Q: The target is the chemotaxis protein CheW from an Acidobacteriota bacterium: MLQYCTFWVGELFIGIEVSRVQEVLSHSSITPVPLAPVHVKGLINLRGHIVTAIDMGLRLDVGPAGSADGDMMHVILNDDQGLLSLVVDRAGDVVEVDKEAHEDPPDTLQGEARRLIRGAFKLEGRLLLDLDVDYAVAISG

The starting minibinder is: NNYSYKTINRRYALELLRAIKKAIREGVKISEEQLKELLEVVEQILEYYSPDEDPEIYREAKEVRKLIIEELKKYQ

The predicted pose of the binder on its target:
């Protein structure tokens, strides 16, 4: 059994292995970087460390994250090149999944979401999409 | 990989430095407060990135730091 940190980006219910996540937090302040790549929402100051915030809505091409209701959630990654934040629409629960129940991604995914989702887990009443974190954090694409 | 990099992820450091440089060179309006915030970012890059291990990032950060300081003088 694996533990997945879950969150919503638009209508997509997405998860990543908890081992890749340092913490999930709400943070209201982002310093924009002029002329930055479109999926870079900006920088946050997390306890004195400056962390690059990636707009996961734009990264997945499903519309900017954090644009609804004013809540902005950050999934802070233990990336091997330094901390990153994934800005998402809503945090979900940590769930347990059976790694042997991993399926191919649904055929309804298109474009960047199809490229960045490496599979899925069927949960009660919904599908949990397994994000390829390494592809998601790559600057090219 | 070395987790001693505690600021700005290495994948994005050069791209963001180049974005700031381009914005200043093209006359994008950046407030005094935003320039101070960006200066703090660049100074942390210079603190945590090695000129021996990451020479391009280090050189770009030095150039961007200089440009930000020159822009800040316009508010004095």
């Amino acid at each position: 059994m694996l533990q997945y940190c879950t969150f919503w980006v638009g209508e997509l219910f997405i998860g990543i292995e908890v081992s890749r996540v340092q913490e999930v937090l709400s943070h209201s302040s982002i310093t924009p970087v002029p002329l930055a790549p479109v999926h870079v929402k900006g920088l946050i100051n997390l306890r004195g460390h400056i962390v690059t915030a990636i707009d996961m809505g734009l990264r997945l091409d499903v519309g900017p994250a954090g644009s609804a209701d004013g809540d902005m959630m950050h999934v802070i990654l233990n990336d091997d090149q330094g901390l990153l934040s994934l800005v998402v629409d809503r945090a979900g629960d940590v769930v347990e999944v059976d790694k042997e129940a991993h399926e191919d991604p649904p055929d309804t995914l298109q474009g960047e979401a199809r490229r960045l989702i490496r599979g899925a887990f069927k949960l009660e009443g919904r599908l949990l999409l397994d994000l390829d974190v390494d592809y998601a954090v790559a600057i090219s694409g | 990989n070395n987790y001693s990099y505690k600021t700005i992820n290495r994948r994005y450091a050069l791209e963001l430095l180049r974005a700031i440089k381009k914005a200043i060179r093209e006359g994008v309006k950046i407030s005094e407060e935003q320039l101070k915030e960006l200066l703090e970012v660049v100074e942390q890059i210079l603190e945590y990135y090695s000129p021996d291990e990451d020479p391009e990032i280090y050189r770009e950060a030095k150039e961007v730091r200089k440009l930000i300081i020159e822009e800040l003088k316009k508010y004095q």

A: Every structure and outcome here comes from computer prediction, with nothing measured in a lab.

Q: With S4Y, T7V and Q34L, is the binder predicted to hold onto CheW as well as before?

A: Yes, and even better. In the binder's opening loop, Tyr4 brushes the target's Asp79 and Asp80, where serine had no steady contact, while Val7 gives up threonine's hydrogen bond and packing with target Ile50. In the second helix, Leu34 settles against target Pro32, a nonpolar ring that glutamine only grazed. Binder Ile8 also gains a backbone hydrogen bond to target Thr52. No single mutation can take the credit, and all three carry forward as the parent, the best design so far.

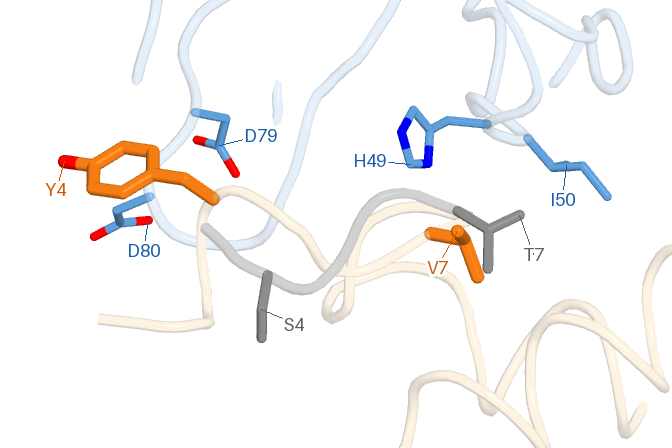
S4Y and T7V near target His49, Ile50, Asp79 and Asp80, with the old binder overlaid on the new pose, old side chains gray, new ones orange and target residues blue. The close-ups each come from a single predicted structure, whose polar contacts are dashed; a bond that most other predictions lack is treated as absent in the text.

Q: Is the R11L, V28Y, I30L mutant predicted to bind better, worse or the same as the parent?

A: Worse. Binder Arg11, just before the first helix, forms salt bridges with target Asp79 and Asp80, which uncharged leucine cannot keep. Between the helices, Tyr28 adds packing on target Leu35, and Leu30 still meets target Pro34. Binder Ile8 loses its bond to target Thr52. The cause could lie with any of the three, and the parent stays.

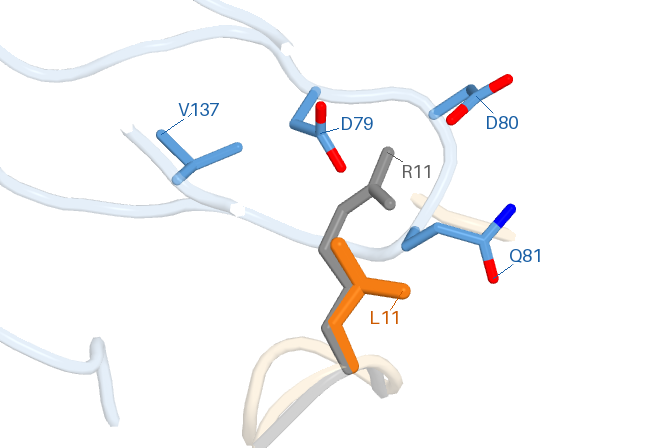
R11L with target Asp79, Asp80, Gln81 and Val137.

Q: If R11L, L16A and I30M go in, what happens to predicted binding?

A: It falls sharply, and the binder shifts on the target. Leu16, in the first helix, covers target Val33, Ala36 and Val40, whereas alanine reaches only Val33. Leu11 lacks the salt bridges, though Met30 keeps the contact with target Pro34. Binder Ile8 loses both backbone bonds, to target Ile50 and Thr52. Hollowing out a hydrophobic contact may contribute, but that mutation is not isolated.

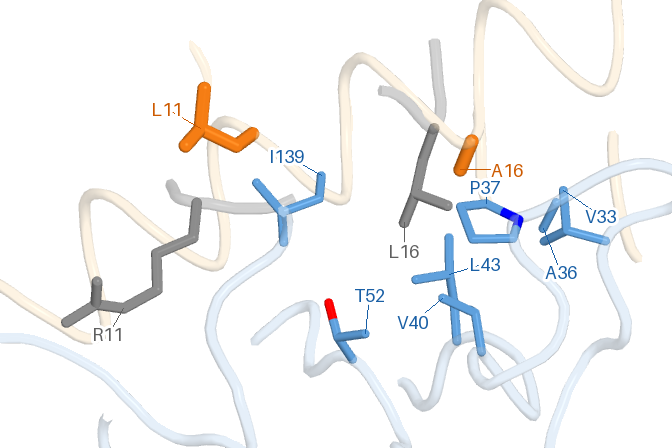
L16A and R11L with target Val33, Ala36, Val40 and Ile139.

Q: Are Y12F, I30V and E37M together expected to enhance or reduce affinity?

A: They are expected to do neither, so the parent stays. Phe12, at the start of the first helix, keeps tyrosine's packing on target Val40, Thr52, Ile54 and Leu84, but loses Ile139 and, lacking a hydroxyl, the hydrogen bond to Val137's backbone. Val30 withdraws from target Pro34. In the second helix, Met37 trades a hydrogen bond to target Thr31 for added packing on Leu43, Ile44 and Ile50. That gain may offset the losses, which include binder Ile8's backbone bonds.

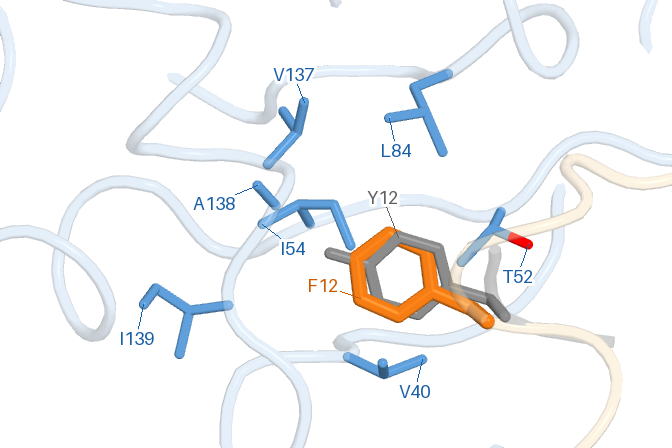
Y12F among target Val40, Thr52, Ile54, Leu84, Val137 and Ile139.

Q: Does the E15L, I20D, V41F mutant keep the parent's predicted grip?

A: No, it is predicted to hold on far less well. Leu15 packs on target Pro37 and Ile139 as glutamate did. Asp20 puts a charge beside target Val33 and loses isoleucine's packing there. Phe41, in the second helix, adds target Thr31 and Ile44 to valine's Leu43 and Ile50, while the backbone pairing with Ile50 slips from binder Ile8 to Val7. The charge or the bulky ring could be responsible.

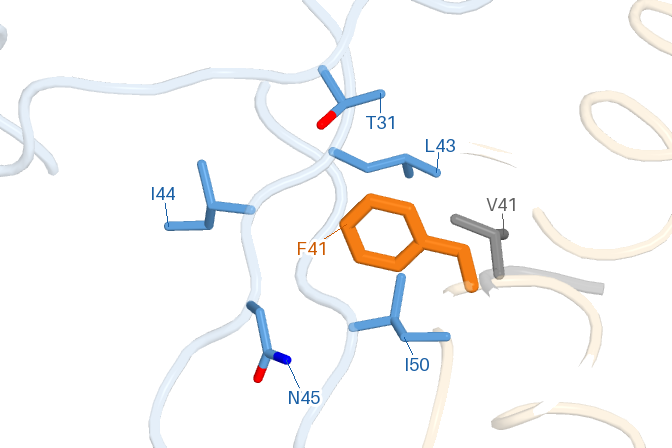
V41F with target Thr31, Leu43, Ile44 and Ile50.

Q: How does predicted binding with K6R, I8V and V41I compare with the parent's?

A: It is about the same, so none is kept. Arg6, like lysine, only skims target Gln81 and Gly82. Val8 packs on target Leu43 and Ile50 and keeps the backbone pairing with Ile50, but lacks the Thr52 bond. The larger Ile41 adds target Thr31, while binder Gln44 loses its hydrogen bond to target Gly48. These small changes may cancel out.

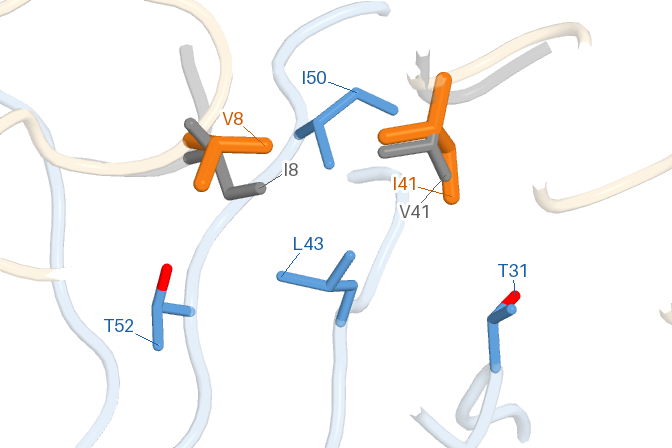
I8V and V41I with target Thr31, Leu43, Ile50 and Thr52.

Q: What happens to predicted binding with I8V alone?

A: It increases, and this mutant becomes the parent. Val8 keeps both backbone bonds, to target Ile50 and Thr52, and packs on Ile50 instead of Leu43. Valine suits an extended backbone, and being one carbon smaller it may fit more comfortably here. The comparison suggests that K6R, V41I or both masked this benefit.

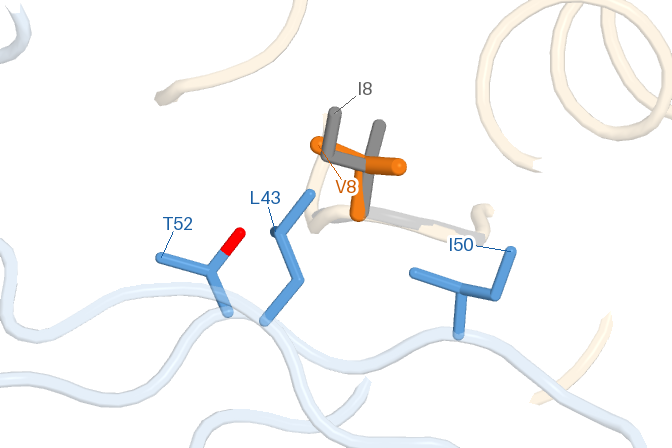
I8V with target Leu43, Ile50 and Thr52.

Q: Is the combination of A19P, I20S and E37S expected to raise or lower affinity?

A: It is expected to lower it greatly. Pro19 touches target Ala36 as well as Leu35, but proline cannot donate the backbone hydrogen bond a helix needs. Ser20 loses isoleucine's packing on target Val33, and Ser37 loses glutamate's hydrogen bond and packing with target Thr31. A strained first helix and thinner contacts are both plausible causes.

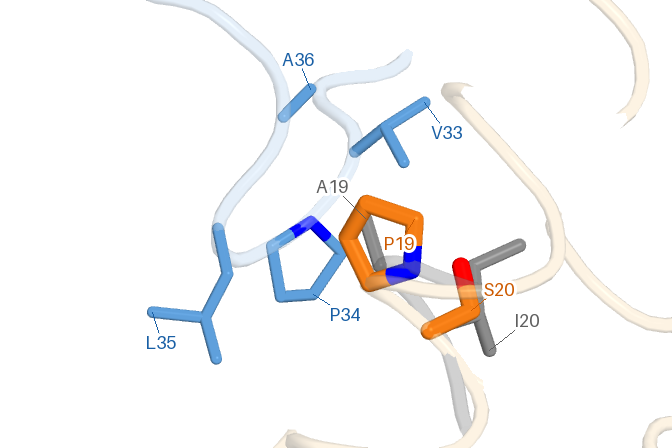
A19P and I20S along target Val33, Pro34, Leu35 and Ala36.

Q: Is the K22W mutant predicted to hold on as well as the parent?

A: Yes, about as well, and the parent stays. Lys22, in the first helix, already rests on target Leu35, presumably through its nonpolar stem. Tryptophan meets the same residue and finds no new partner for its large ring.

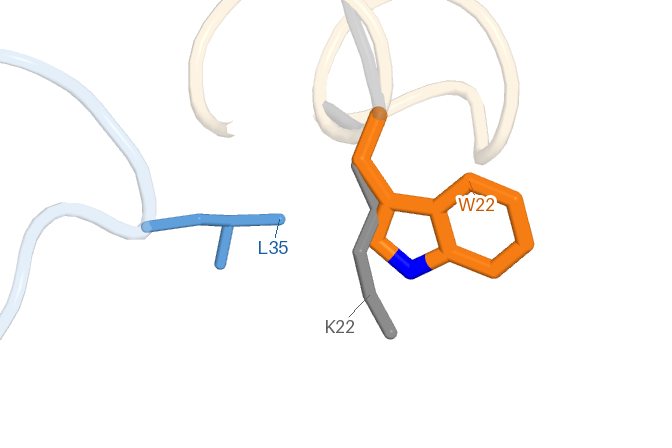
K22W beside target Leu35.

Q: Is predicted binding better, worse or the same with A23L, L34M and E40Y?

A: Much worse. Leu23 touches target Pro34 and Leu35 as alanine did, Met34 stays on target Pro32, and Tyr40 packs on target Ile50, which glutamate hardly reached. However, binder Val8 loses its bond to target Thr52, and binder Lys6 and Val7 lose packing on target Gln81 and His49. Extra bulk may push the binder out of place, though no one mutation can be blamed.

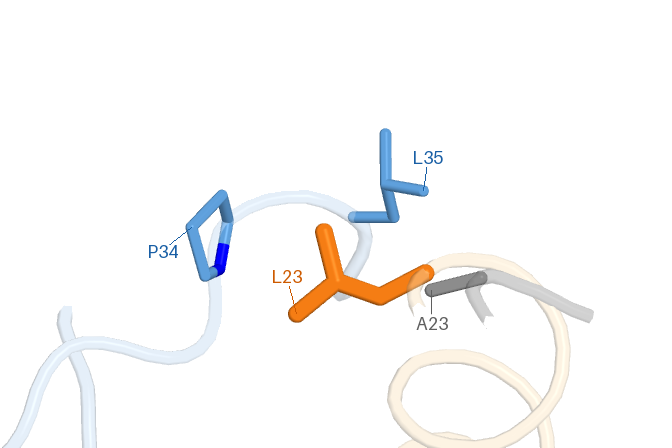
A23L with target Pro34 and Leu35.

Q: If A19V is introduced, how does predicted binding respond?

A: It stays about level, so the mutation is not kept. Valine packs on target Leu35 just as alanine does, while nearby binder Leu16 loses contact with target Val33 and Ala36. A slightly larger nonpolar group seems tolerated but unrewarded.

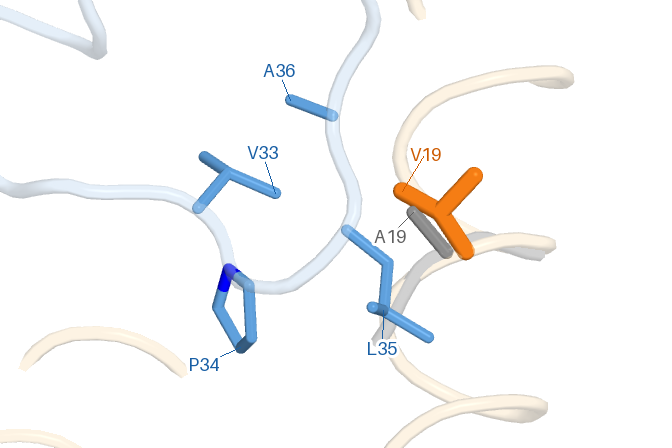
A19V along target Val33, Pro34, Leu35 and Ala36.

Q: Is R11M expected to enhance or reduce affinity?

A: It is expected to reduce it. Methionine keeps arginine's packing on target Gln81 but loses Val137 and the salt bridges to Asp79 and Asp80. Binder Val8's bond to target Thr52 also goes. A long nonpolar chain may be a poor neighbor for this acidic loop.

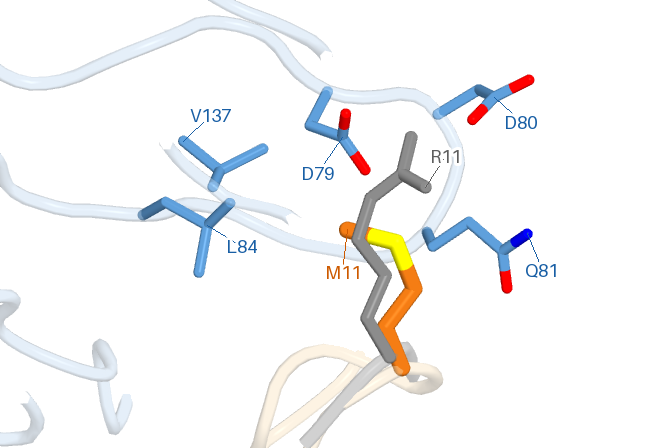
R11M with target Asp79, Asp80, Gln81 and Val137.

Q: With L34F, is the predicted hold as good as before?

A: No, it is weaker. Phenylalanine spreads over target Thr31, Pro32 and Pro34, where leucine packs only on Pro32, but binder Ile30 loses its contact with Pro34. The rigid ring may displace a neighbor that already fits well.

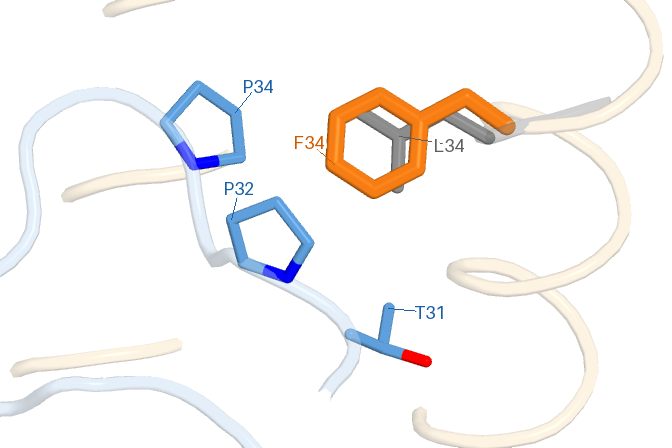
L34F with target Thr31, Pro32 and Pro34.

Q: Is R11S predicted to be better, worse or the same as the parent?

A: About the same, and arginine stays. Serine loses the salt bridges and only grazes target Gln81 and Ile139, so losing the charge cannot by itself explain the methionine result. Every mutant with leucine or methionine here fared worse, suggesting that this site accepts polar side chains more readily than greasy ones.

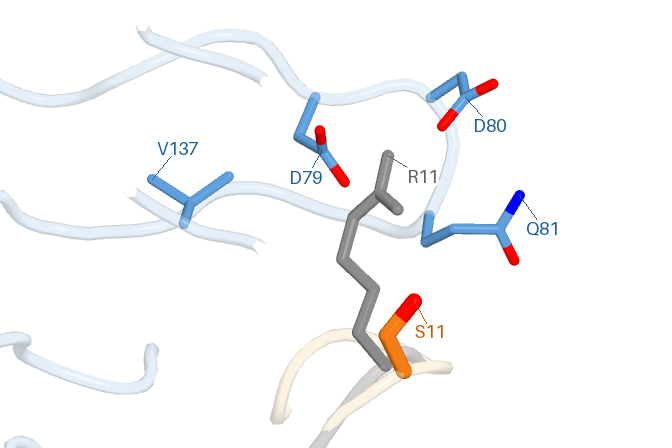
R11S with target Asp79, Asp80, Gln81 and Val137.

Q: What does A19K do to predicted binding?

A: It lowers it sharply. Lysine still packs on target Leu35, but binder Val8 and Tyr48 lose their hydrogen bonds to target Thr52 and His49. Since alanine and valine both work here, a long, charged chain probably sits badly against this nonpolar loop and unsettles distant contacts.

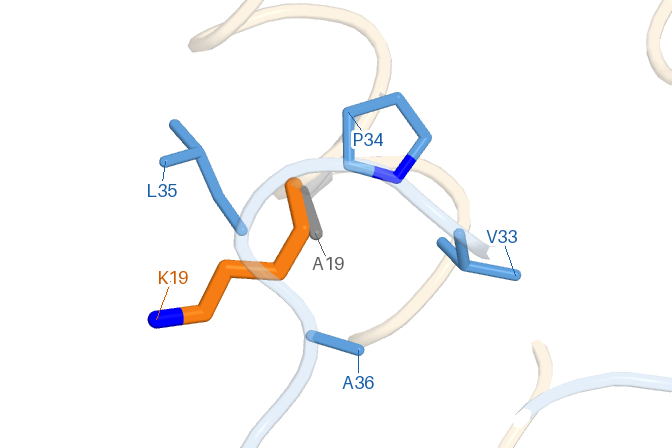
A19K along target Val33, Pro34, Leu35 and Ala36.

Q: Is E26V expected to strengthen or weaken affinity?

A: Neither is expected, and the parent stays. Late in the first helix, glutamate and valine both make only glancing contact with target Leu35. The position is probably too peripheral for a nonpolar side chain to help.

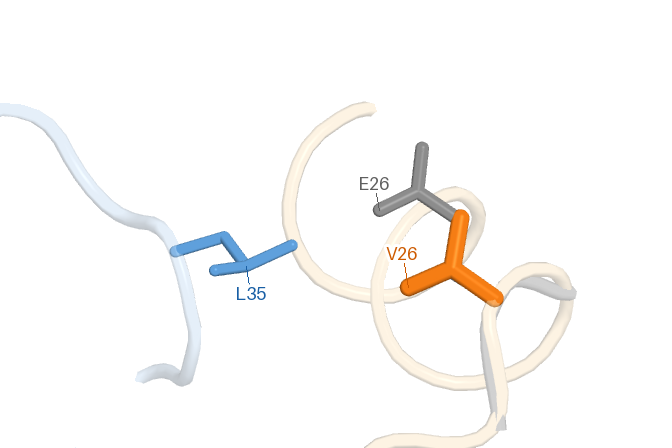
E26V near target Leu35.

Q: Is the N9Q mutant predicted to hold on as well as the parent?

A: No, far less well. Glutamine keeps asparagine's hydrogen bonds to target Asp79 and the Gly82 backbone, and its packing on Gln81, Gly82 and Leu84. Its loop neighbors suffer instead: binder Val8 loses its bond to target Thr52, and binder Arg10 its backbone pairing with target Gln81. The extra carbon probably forces the backbone aside to keep the amide in place.

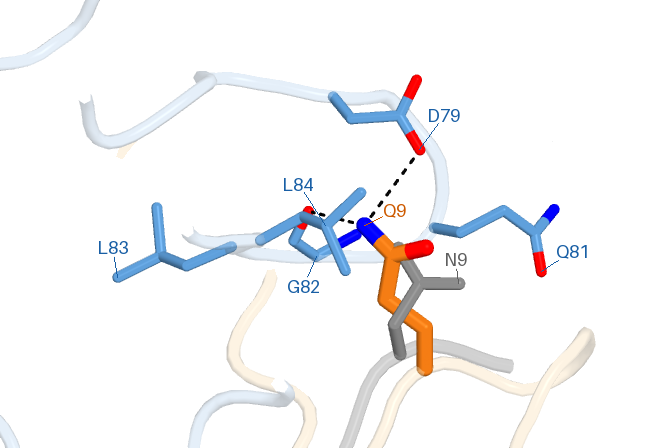
N9Q with target Asp79, Gln81, Gly82 and Leu84.

Q: Which design is best overall?

A: The one carrying S4Y, T7V, I8V and Q34L, predicted to bind far better than the start, with a confidently modelled interface: NNYYYKVVNRRYALELLRAIKKAIREGVKISEELLKELLEVVEQILEYYSPDEDPEIYREAKEVRKLIIEELKKYQ

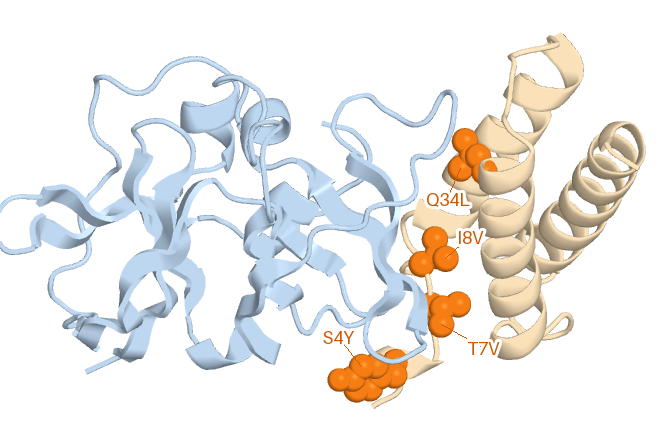
The final complex, with the target pale blue, the binder pale orange and side chains that differ from the start as orange spheres.

Q: What does this target want from a binder?

A: The predictions favor an extended loop whose backbone bonds to target Ile50, Thr52 and Gln81, with compact valine at binder position 8 and asparagine's short amide at 9. Position 11 does best with arginine or serine. In the final model, binder Tyr4 also hydrogen-bonds to target Gln22 and Arg47, and binder Gln44 and Tyr48 to the stretch from Gly48 to Ile50.

The helices supply the hydrophobic fit. The favored designs put an aromatic ring at binder position 12 against target Val40, Ile54 and Leu84. They cover the target loop from Pro32 to Ala36 with binder Leu16, Ile20, Ile30 and Leu34, plus small nonpolar residues at 19 and 23. Extra hydrophobicity at 22 or 26 brings no predicted gain.

The predictions argue against glutamine at 9, methionine at 11, lysine at 19 and phenylalanine at 34. From combined mutations only, they also disfavor leucine at 11, shrinking 16, proline at 19, polar residues at 20 and bulk at 23 or 41. Added contacts count for little when they dislodge those already in place.